Designing a nanobody against a SnoaL-like domain-containing protein from unclassified Rhodospirillaceae

Our target was a SnoaL-like domain-containing protein from unclassified Rhodospirillaceae, and the binder was a nanobody.

Target sequence: MAMTDRKTARTNADSTIRMIKGYLQAMEDRDLAGAASFLADDFQMHFPGDQTFHTLDELVSWGRPRYQWVKKAYEQFDFCPAGDENVVYCFGTLHGQWPDGSIFGDIRFIDRFVVRDGLLTNQKVWNDLAEVANR

Starting nanobody: EVKLVESGGGLVQPGGSLRLSCAASGSILSLFLMGWYRQTPGKQRDLVADILKNGLIEYGDSVKGRFTISRDNTKNTVYLQMNSLKPEDTAVYYCYGEENPDDDYWGQGTQVTVSS

The two are predicted to dock like this:
Amino acid sequence: MAMTDRKTARTNADSTIRMIKGYLQAMEDRDLAGAASFLADDFQMHFPGDQTFHTLDELVSWGRPRYQWVKKAYEQFDFCPAGDENVVYCFGTLHGQWPDGSIFGDIRFIDRFVVRDGLLTNQKVWNDLAEVANR
Amino acid sequence: EVKLVESGGGLVQPGGSLRLSCAASGSILSLFLMGWYRQTPGKQRDLVADILKNGLIEYGDSVKGRFTISRDNTKNTVYLQMNSLKPEDTAVYYCYGEENPDDDYWGQGTQVTVSS
């Protein structure tokens, strides 16, 4: 009944993380239409190598020649409210397969998502992949 | 204002089935997320299942494989088919909905009792 304040504060963090998990699952499934339903019209993605994308098709096209496949294993989500935005840091590791067929794994990453008005507005990505790629 | 109304609770024997429904009124747009939580006396509400507007589903571990959630976006209605019910499933089941992560709504709850 009237427990909105406690439930809203806890539910806001859980709800935001649930949204991000839904987006990430849609991307892993390559359901780009489903994934796009989470995104604001002005959504931007910033990936390593000074790459900026505004659409999921751009991201997929950029990744196609770089990997046969790549997947993320998420280990931790940190919720950080910031005024009228909610920021979530997602930590984990990457694993995948290079175009030559060789396997890579245990590559650390951080995704930083920004949520405003119930939609994702920004994603920034950091990872250790350059350390492996240099050898 | 969004209002959630549950129906379909009741008494059932172990191994039986029940189907819960929850209709949302007061919003012309489909809710971002709809779902079910359950609560036993003295405990926190636990996620049973939820489903996003785009159809992506999450289940609580204890009901996975036995319960099925679905939604009809045109009716703003969520359904929970509960099969193979166990005494441990006895609880008040609450419909839950969000327009976005900052705006959530709870139904008043419906009792489900699984007993011989």

Structures and outcomes alike were computed, and no measured affinity stands behind any of the rankings you'll hear. Residues are numbered straight along each chain.

The first candidate carried a single mutation, D104T, late in CDR3. Asp104 had no steady contact with the target. D104T was predicted to make binding no different, so the starting design stayed as the reference. Thr104 found no steady contact either. Elsewhere, the binder's Tyr37 now packed on the target's Arg10, while Asn54 stopped packing on the target's Phe38. A side chain that touches little probably has little to lose.

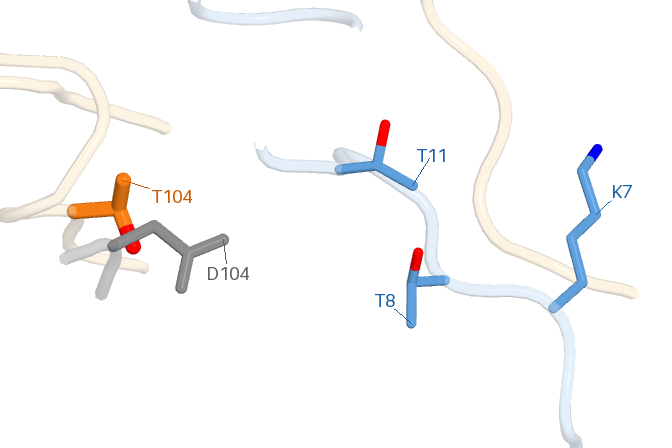
Close-up of D104T, with the old side chain in gray, the new one in orange and the target's Lys7, Thr8 and Thr11 in blue. These views use one predicted model apiece and draw its polar contacts as dashes; the text follows the consensus of the predictions, so the two can differ.

The next candidate was D50E + I57G + Y96K. In CDR2, Asp50 packed on the target's Arg18 and formed a salt bridge with it, and Ile57 brushed the same arginine. In CDR3, Tyr96 lightly touched the target's Ser15. Regarding the target, the D50E + I57G + Y96K variant was predicted to be a worse binder than the running best, and the reference stood. The model gave no reliable placement for the new side chains. Glutamate keeps the negative charge, so lost charge at 50 can't be the reason; its extra length may have fitted poorly, but any of the three could be to blame.

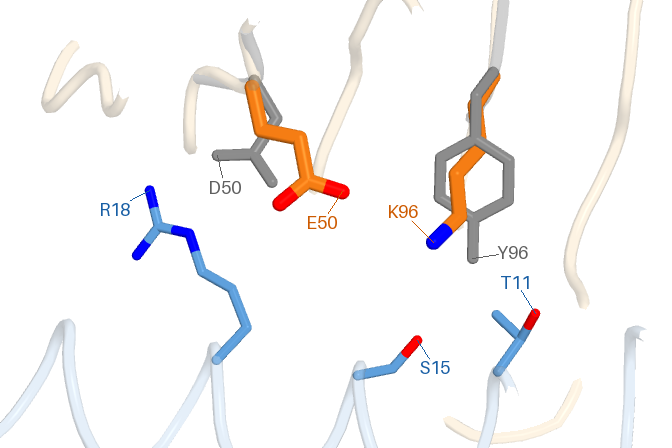
Close-up of D50E and Y96K, laid onto the earlier design's pose, with the target's Thr11, Ser15 and Arg18.

Then came Y96W on its own, at that same CDR3 tyrosine with its light touch on Ser15. Against the running best, Y96W likely tied on binding, and it was not carried forward. Trp96 packed on the target's Arg10, but the backbone hydrogen bond from the binder's Pro101 to the target's Asn12 disappeared. That looks like a trade: a large aromatic ring gained a surface to lie against while a contact nearby was lost.

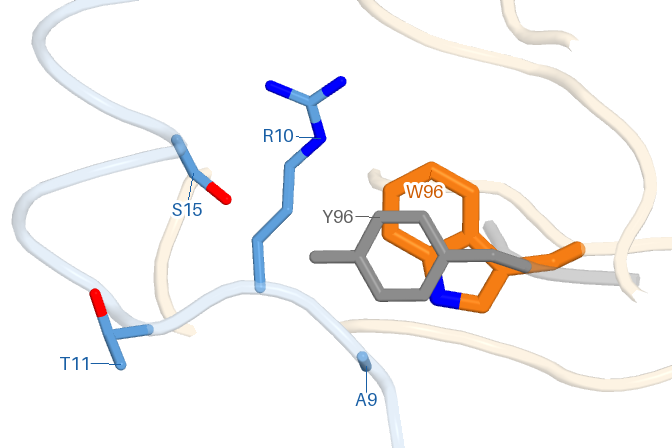
Close-up of Y96W, with the target's Ala9, Arg10, Thr11 and Ser15.

The following candidate changed three CDR2 positions, D50Y + L52F + N54V. Asp50 held its salt bridge with Arg18, and Leu52 packed on the target's Arg18 and Phe38. Asn54 hydrogen-bonded to Ser37 and to the backbone of Gly34, and packed on Phe38. With these mutations, the binder likely ranked below the running best, so the reference was kept. The new contacts could not be read with confidence. One likely reason is that tyrosine can't replace aspartate's charge, nor valine asparagine's hydrogen bonds, though the trial can't divide the blame.

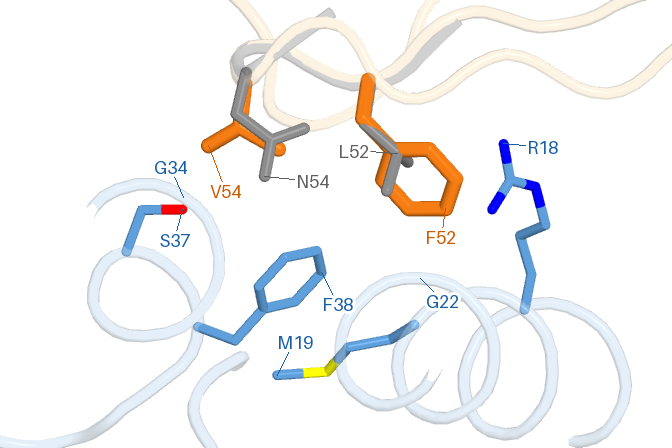
Close-up of L52F and N54V, laid onto the earlier design's pose, with the target's Arg18, Met19, Gly22, Gly34, Ser37 and Phe38.

D50Y returned in D50Y + L56F + D102N. Besides Asp50 and its salt bridge, this touched Leu56 in CDR2, which made a backbone hydrogen bond to the target's Arg18 and packed on Gly22 and Phe38, and Asp102 in CDR3, which hydrogen-bonded to Asn12. The combination was predicted to make binding weaker, and the reference did not move. Again the pose was too uncertain to show what replaced those contacts. Losing the negative charge opposite Arg18 probably hurt, but the other two mutations may have contributed.

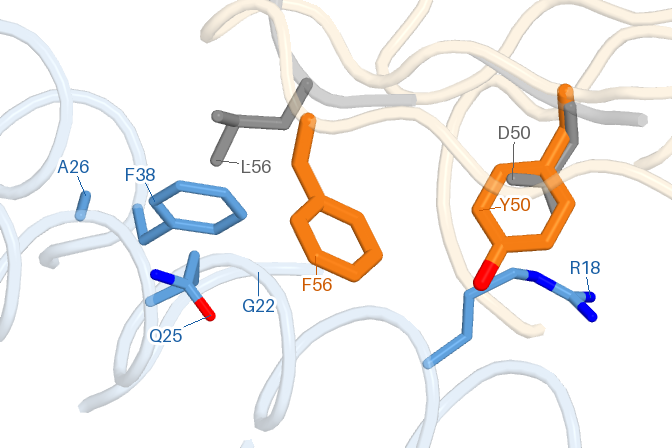
Close-up of D50Y and L56F, with the target's Arg18, Gly22, Gln25, Ala26 and Phe38.

Next was E98A, alone, in CDR3. Glu98 hydrogen-bonded to the target's Ser15. Regarding the target, the E98A variant was predicted to be a better binder than the running best, and it became the new reference. Ala98 itself made no steady contact. The gains lay elsewhere: the binder's Leu33 packed on the target's Arg18, and its Glu58 added a salt bridge with Lys21. Perhaps burying a charged glutamate against an uncharged serine cost more than the hydrogen bond returned.

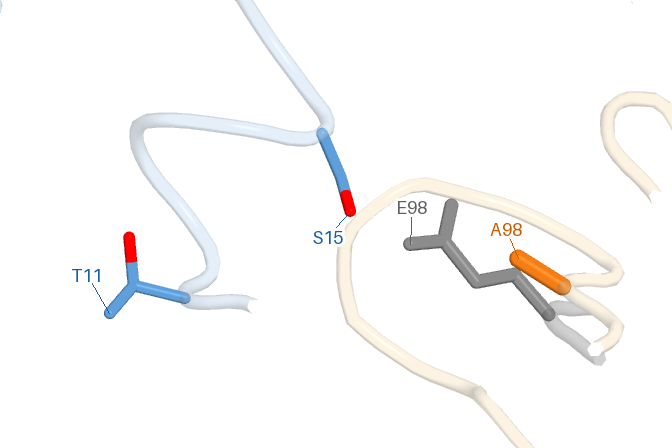
Close-up of E98A, with the target's Thr11 and Ser15.

On that new background came N54D + I57F + Y96I. Asn54 now hydrogen-bonded to the backbone of the target's Gly22 and packed on Phe38. Ile57 still only grazed Arg18, while Tyr96 packed on Arg10 and hydrogen-bonded to Ser15. Against the running best, N54D + I57F + Y96I likely lost on binding, and by a wide margin, so E98A remained the reference. No trustworthy contacts emerged for the new residues. Isoleucine's side chain can't hydrogen-bond to Ser15, which may be part of the story, but the three changes weren't separated.

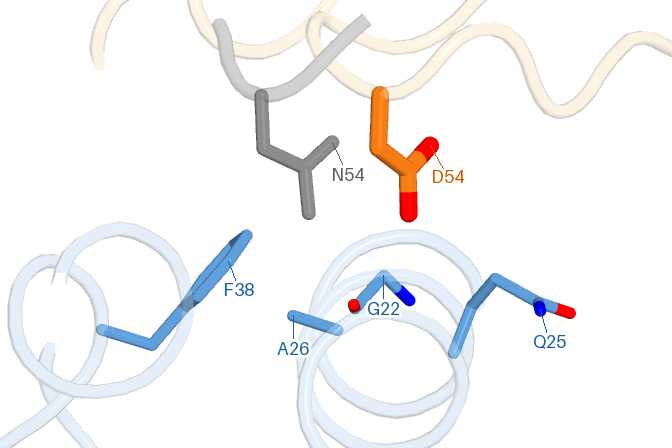
Close-up of N54D, with the target's Gly22, Gln25, Ala26 and Phe38.

L52D followed, a single mutation in CDR2. In the reference, Leu52 packed on the target's Arg18. With L52D, the binder likely ranked far below the running best, and the mutation was dropped. The model did not settle on a dependable position for Asp52. An acid near an arginine sounds reasonable on charge alone, so the contacts don't explain this result.

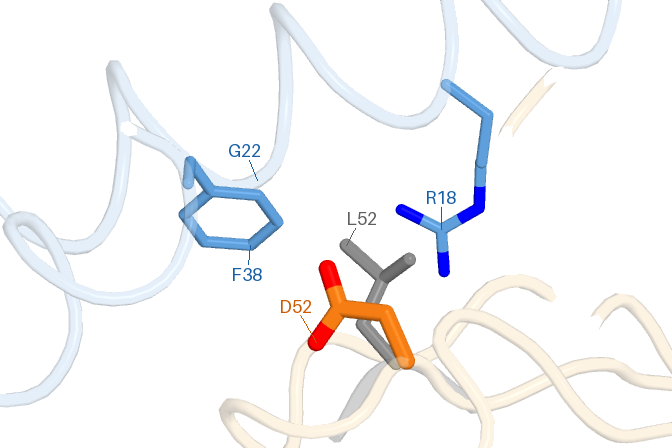
Close-up of L52D, laid onto the earlier design's pose, with the target's Arg18, Gly22 and Phe38.

The next candidate was L56K + P101R + D102S. Leu56 made its backbone hydrogen bond to Arg18 and packed on the target's Arg18 and Gln25. Pro101 made a backbone hydrogen bond to Asn12 and packed on Ser15, Thr16 and Met19, and Asp102 hydrogen-bonded to Asn12. The trio was predicted to make binding much weaker, leaving the reference in place. What the new side chains touched remained unclear. Arginine is far bulkier than proline and may not have fitted, but here it had company.

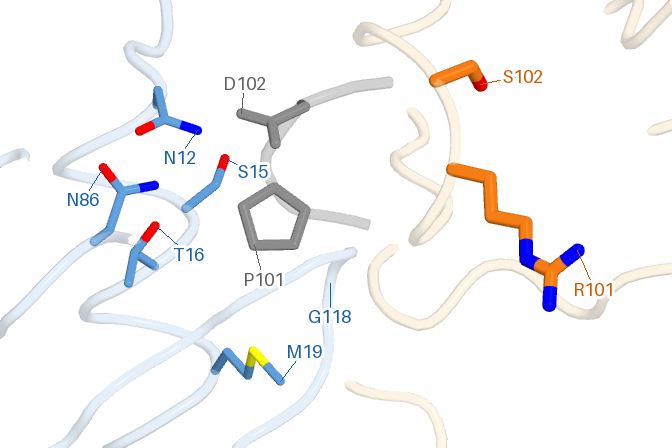
Close-up of P101R and D102S, laid onto the earlier design's pose, with the target's Asn12, Ser15, Thr16, Met19, Asn86 and Gly118.

Then F32K + D50Q + L52K. Phe32, in CDR1, packed on the target's Met19; Asp50 held salt bridges with both Arg10 and Arg18; Leu52 packed on Arg18. Regarding the target, this variant was predicted to be a far worse binder than the running best, and the reference was unchanged. Its interface was not confidently modelled. The likely trouble is charge: a negative partner for two arginines was lost and two lysines were added, although the individual shares are unknown.

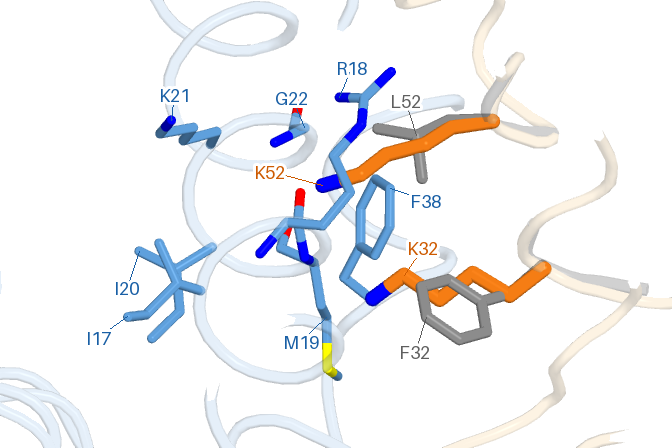
Close-up of F32K and L52K, laid onto the earlier design's pose, with the target's Ile17, Arg18, Met19, Ile20, Lys21, Gly22 and Phe38.

P101R now came by itself, replacing the proline that sat against Asn12, Ser15, Thr16 and Met19. Against the running best, P101R likely lost on binding, again by a wide margin, and it was not kept. The model offered no firm contacts for Arg101. So this mutation alone was enough for a large predicted loss, probably because a long, charged side chain suits that snug spot badly.

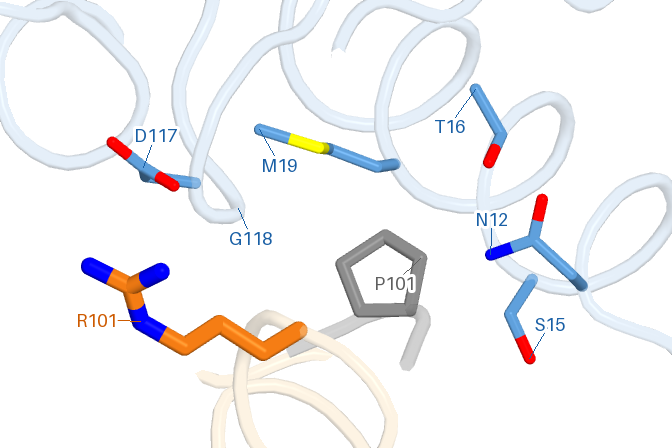
Close-up of P101R, laid onto the earlier design's pose, with the target's Asn12, Ser15, Thr16, Met19, Asp117 and Gly118.

Next door, N100S altered a CDR3 asparagine that packed on the target's Gly118. With N100S, the binder likely ranked alongside the running best, and the reference stayed. Ser100 made only a faint contact with Gly118, and the binder's Leu56 no longer packed on Arg18. Serine is smaller but still polar, which may be why so little changed.

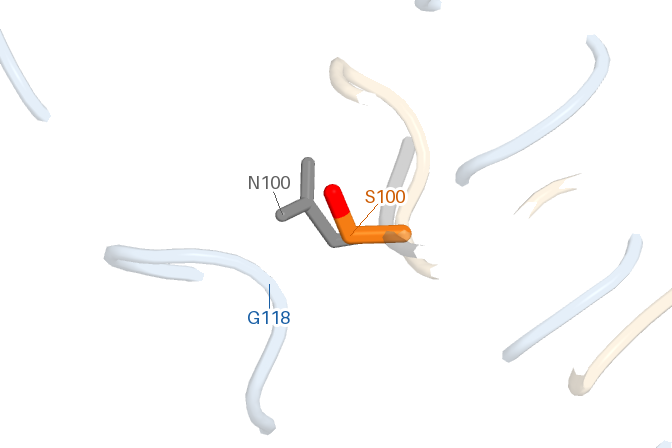
Close-up of N100S, with the target's Gly118.

Another triple was F32K + L56W + E58Q. Phe32 packed on Met19, Leu56 held its backbone hydrogen bond and its packing on Arg18 and Gln25, and Glu58 formed salt bridges with the target's Arg18 and Lys21. These mutations were predicted to make binding much weaker, so none was carried forward. The replacements had no well-defined contacts. Glutamine has no charge to offer Arg18 and Lys21, a plausible cause, but not an isolated one.

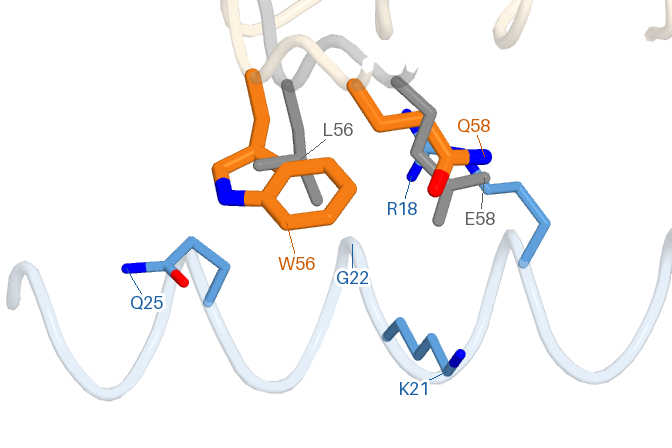
Close-up of L56W and E58Q, with the target's Arg18, Lys21, Gly22 and Gln25.

Y96T went back to the tyrosine that packed on Arg10 and hydrogen-bonded to Ser15. Regarding the target, the Y96T variant was predicted to be as good a binder as the running best, and the reference held. Thr96 hydrogen-bonded to Arg10, and the binder's Asp104 picked up a salt bridge with that arginine, while Leu56 lost its packing on Arg18. The new polar contacts probably offset what the ring had supplied.

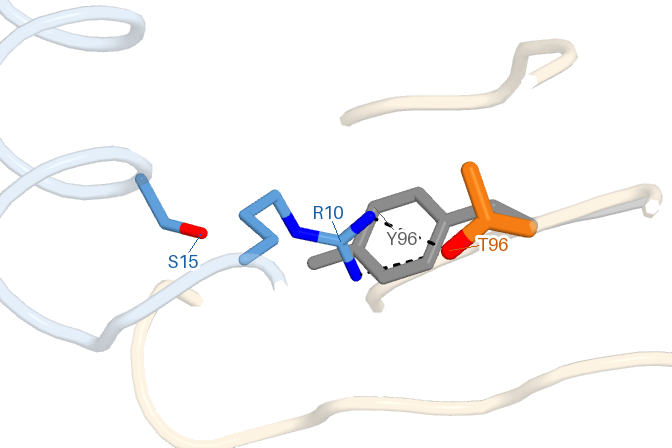
Close-up of Y96T, with the target's Arg10 and Ser15.

The next candidate was S30R + L52D + D103V. Ser30 in CDR1 and Asp103 in CDR3 had no steady contact, and Leu52 packed on Arg18. Against the running best, S30R + L52D + D103V likely won on binding, by a large margin, and all three mutations entered the reference. Asp52 now formed a salt bridge with Arg18. Phe32 packed on Phe38 as well, and the binder's Lys53 packed on Ser37 and hydrogen-bonded to its backbone. Arg30 and Val103 still touched nothing steadily. Opposite charges plausibly helped at 52, yet L52D alone had fared badly, so the benefit seems to depend on its companions, and we can't say which one.

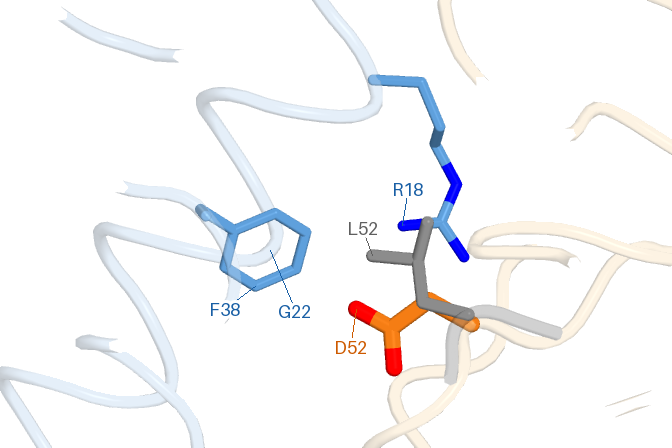
Close-up of L52D, with the target's Arg18, Gly22 and Phe38.

That was the overall best: the starting nanobody plus S30R, L52D, E98A and D103V, predicted to bind far better than where we began.

Final nanobody: EVKLVESGGGLVQPGGSLRLSCAASGSILRLFLMGWYRQTPGKQRDLVADIDKNGLIEYGDSVKGRFTISRDNTKNTVYLQMNSLKPEDTAVYYCYGAENPDVDYWGQGTQVTVSS

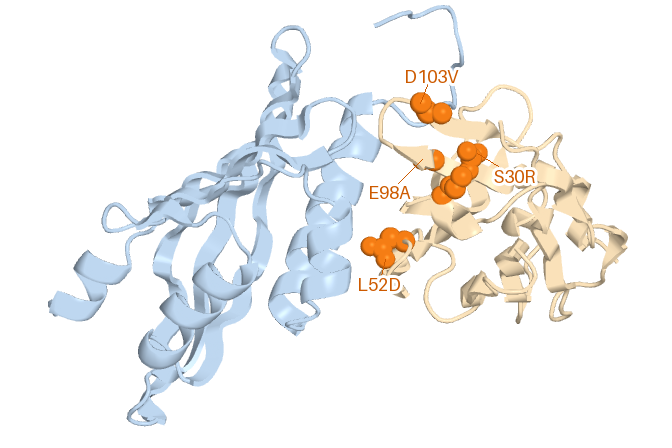
The whole final complex, with the target in pale blue, the binder in pale orange and the side chains that differ from the start as orange spheres.

So what does this target want from a binder? Above all, the predictions favor negative charge facing its Arg10, Arg18 and Lys21. Asp50 and Glu58 supplied it, and every candidate that replaced either one lost, though always with other mutations alongside. Even glutamate at 50 was in a losing group, so shape may matter there too. Aspartate at 52 is favored only together with S30R and D103V; alone, it was predicted to be costly.

At 101, keep the proline, which nestles against Asn12, Ser15, Thr16 and Met19; arginine there was the clearest single mutation to avoid. At 98, small, uncharged alanine is favored over glutamate. Position 96 is forgiving: tryptophan and threonine both tied with tyrosine, while lysine and isoleucine appeared only in losing groups. Serine at 100 and threonine at 104 also tied.

With less certainty, the predictions favor an aromatic at 32 against Met19 and Phe38, leucine at 56, asparagine at 54 and aspartate at 102, since replacements there lost, but only in combinations. Lys53, never mutated, reached Ser37 in the final model. Be wary of placing new positive charge close to Arg18, and of judging a mutation like L52D without regard to the background it sits in.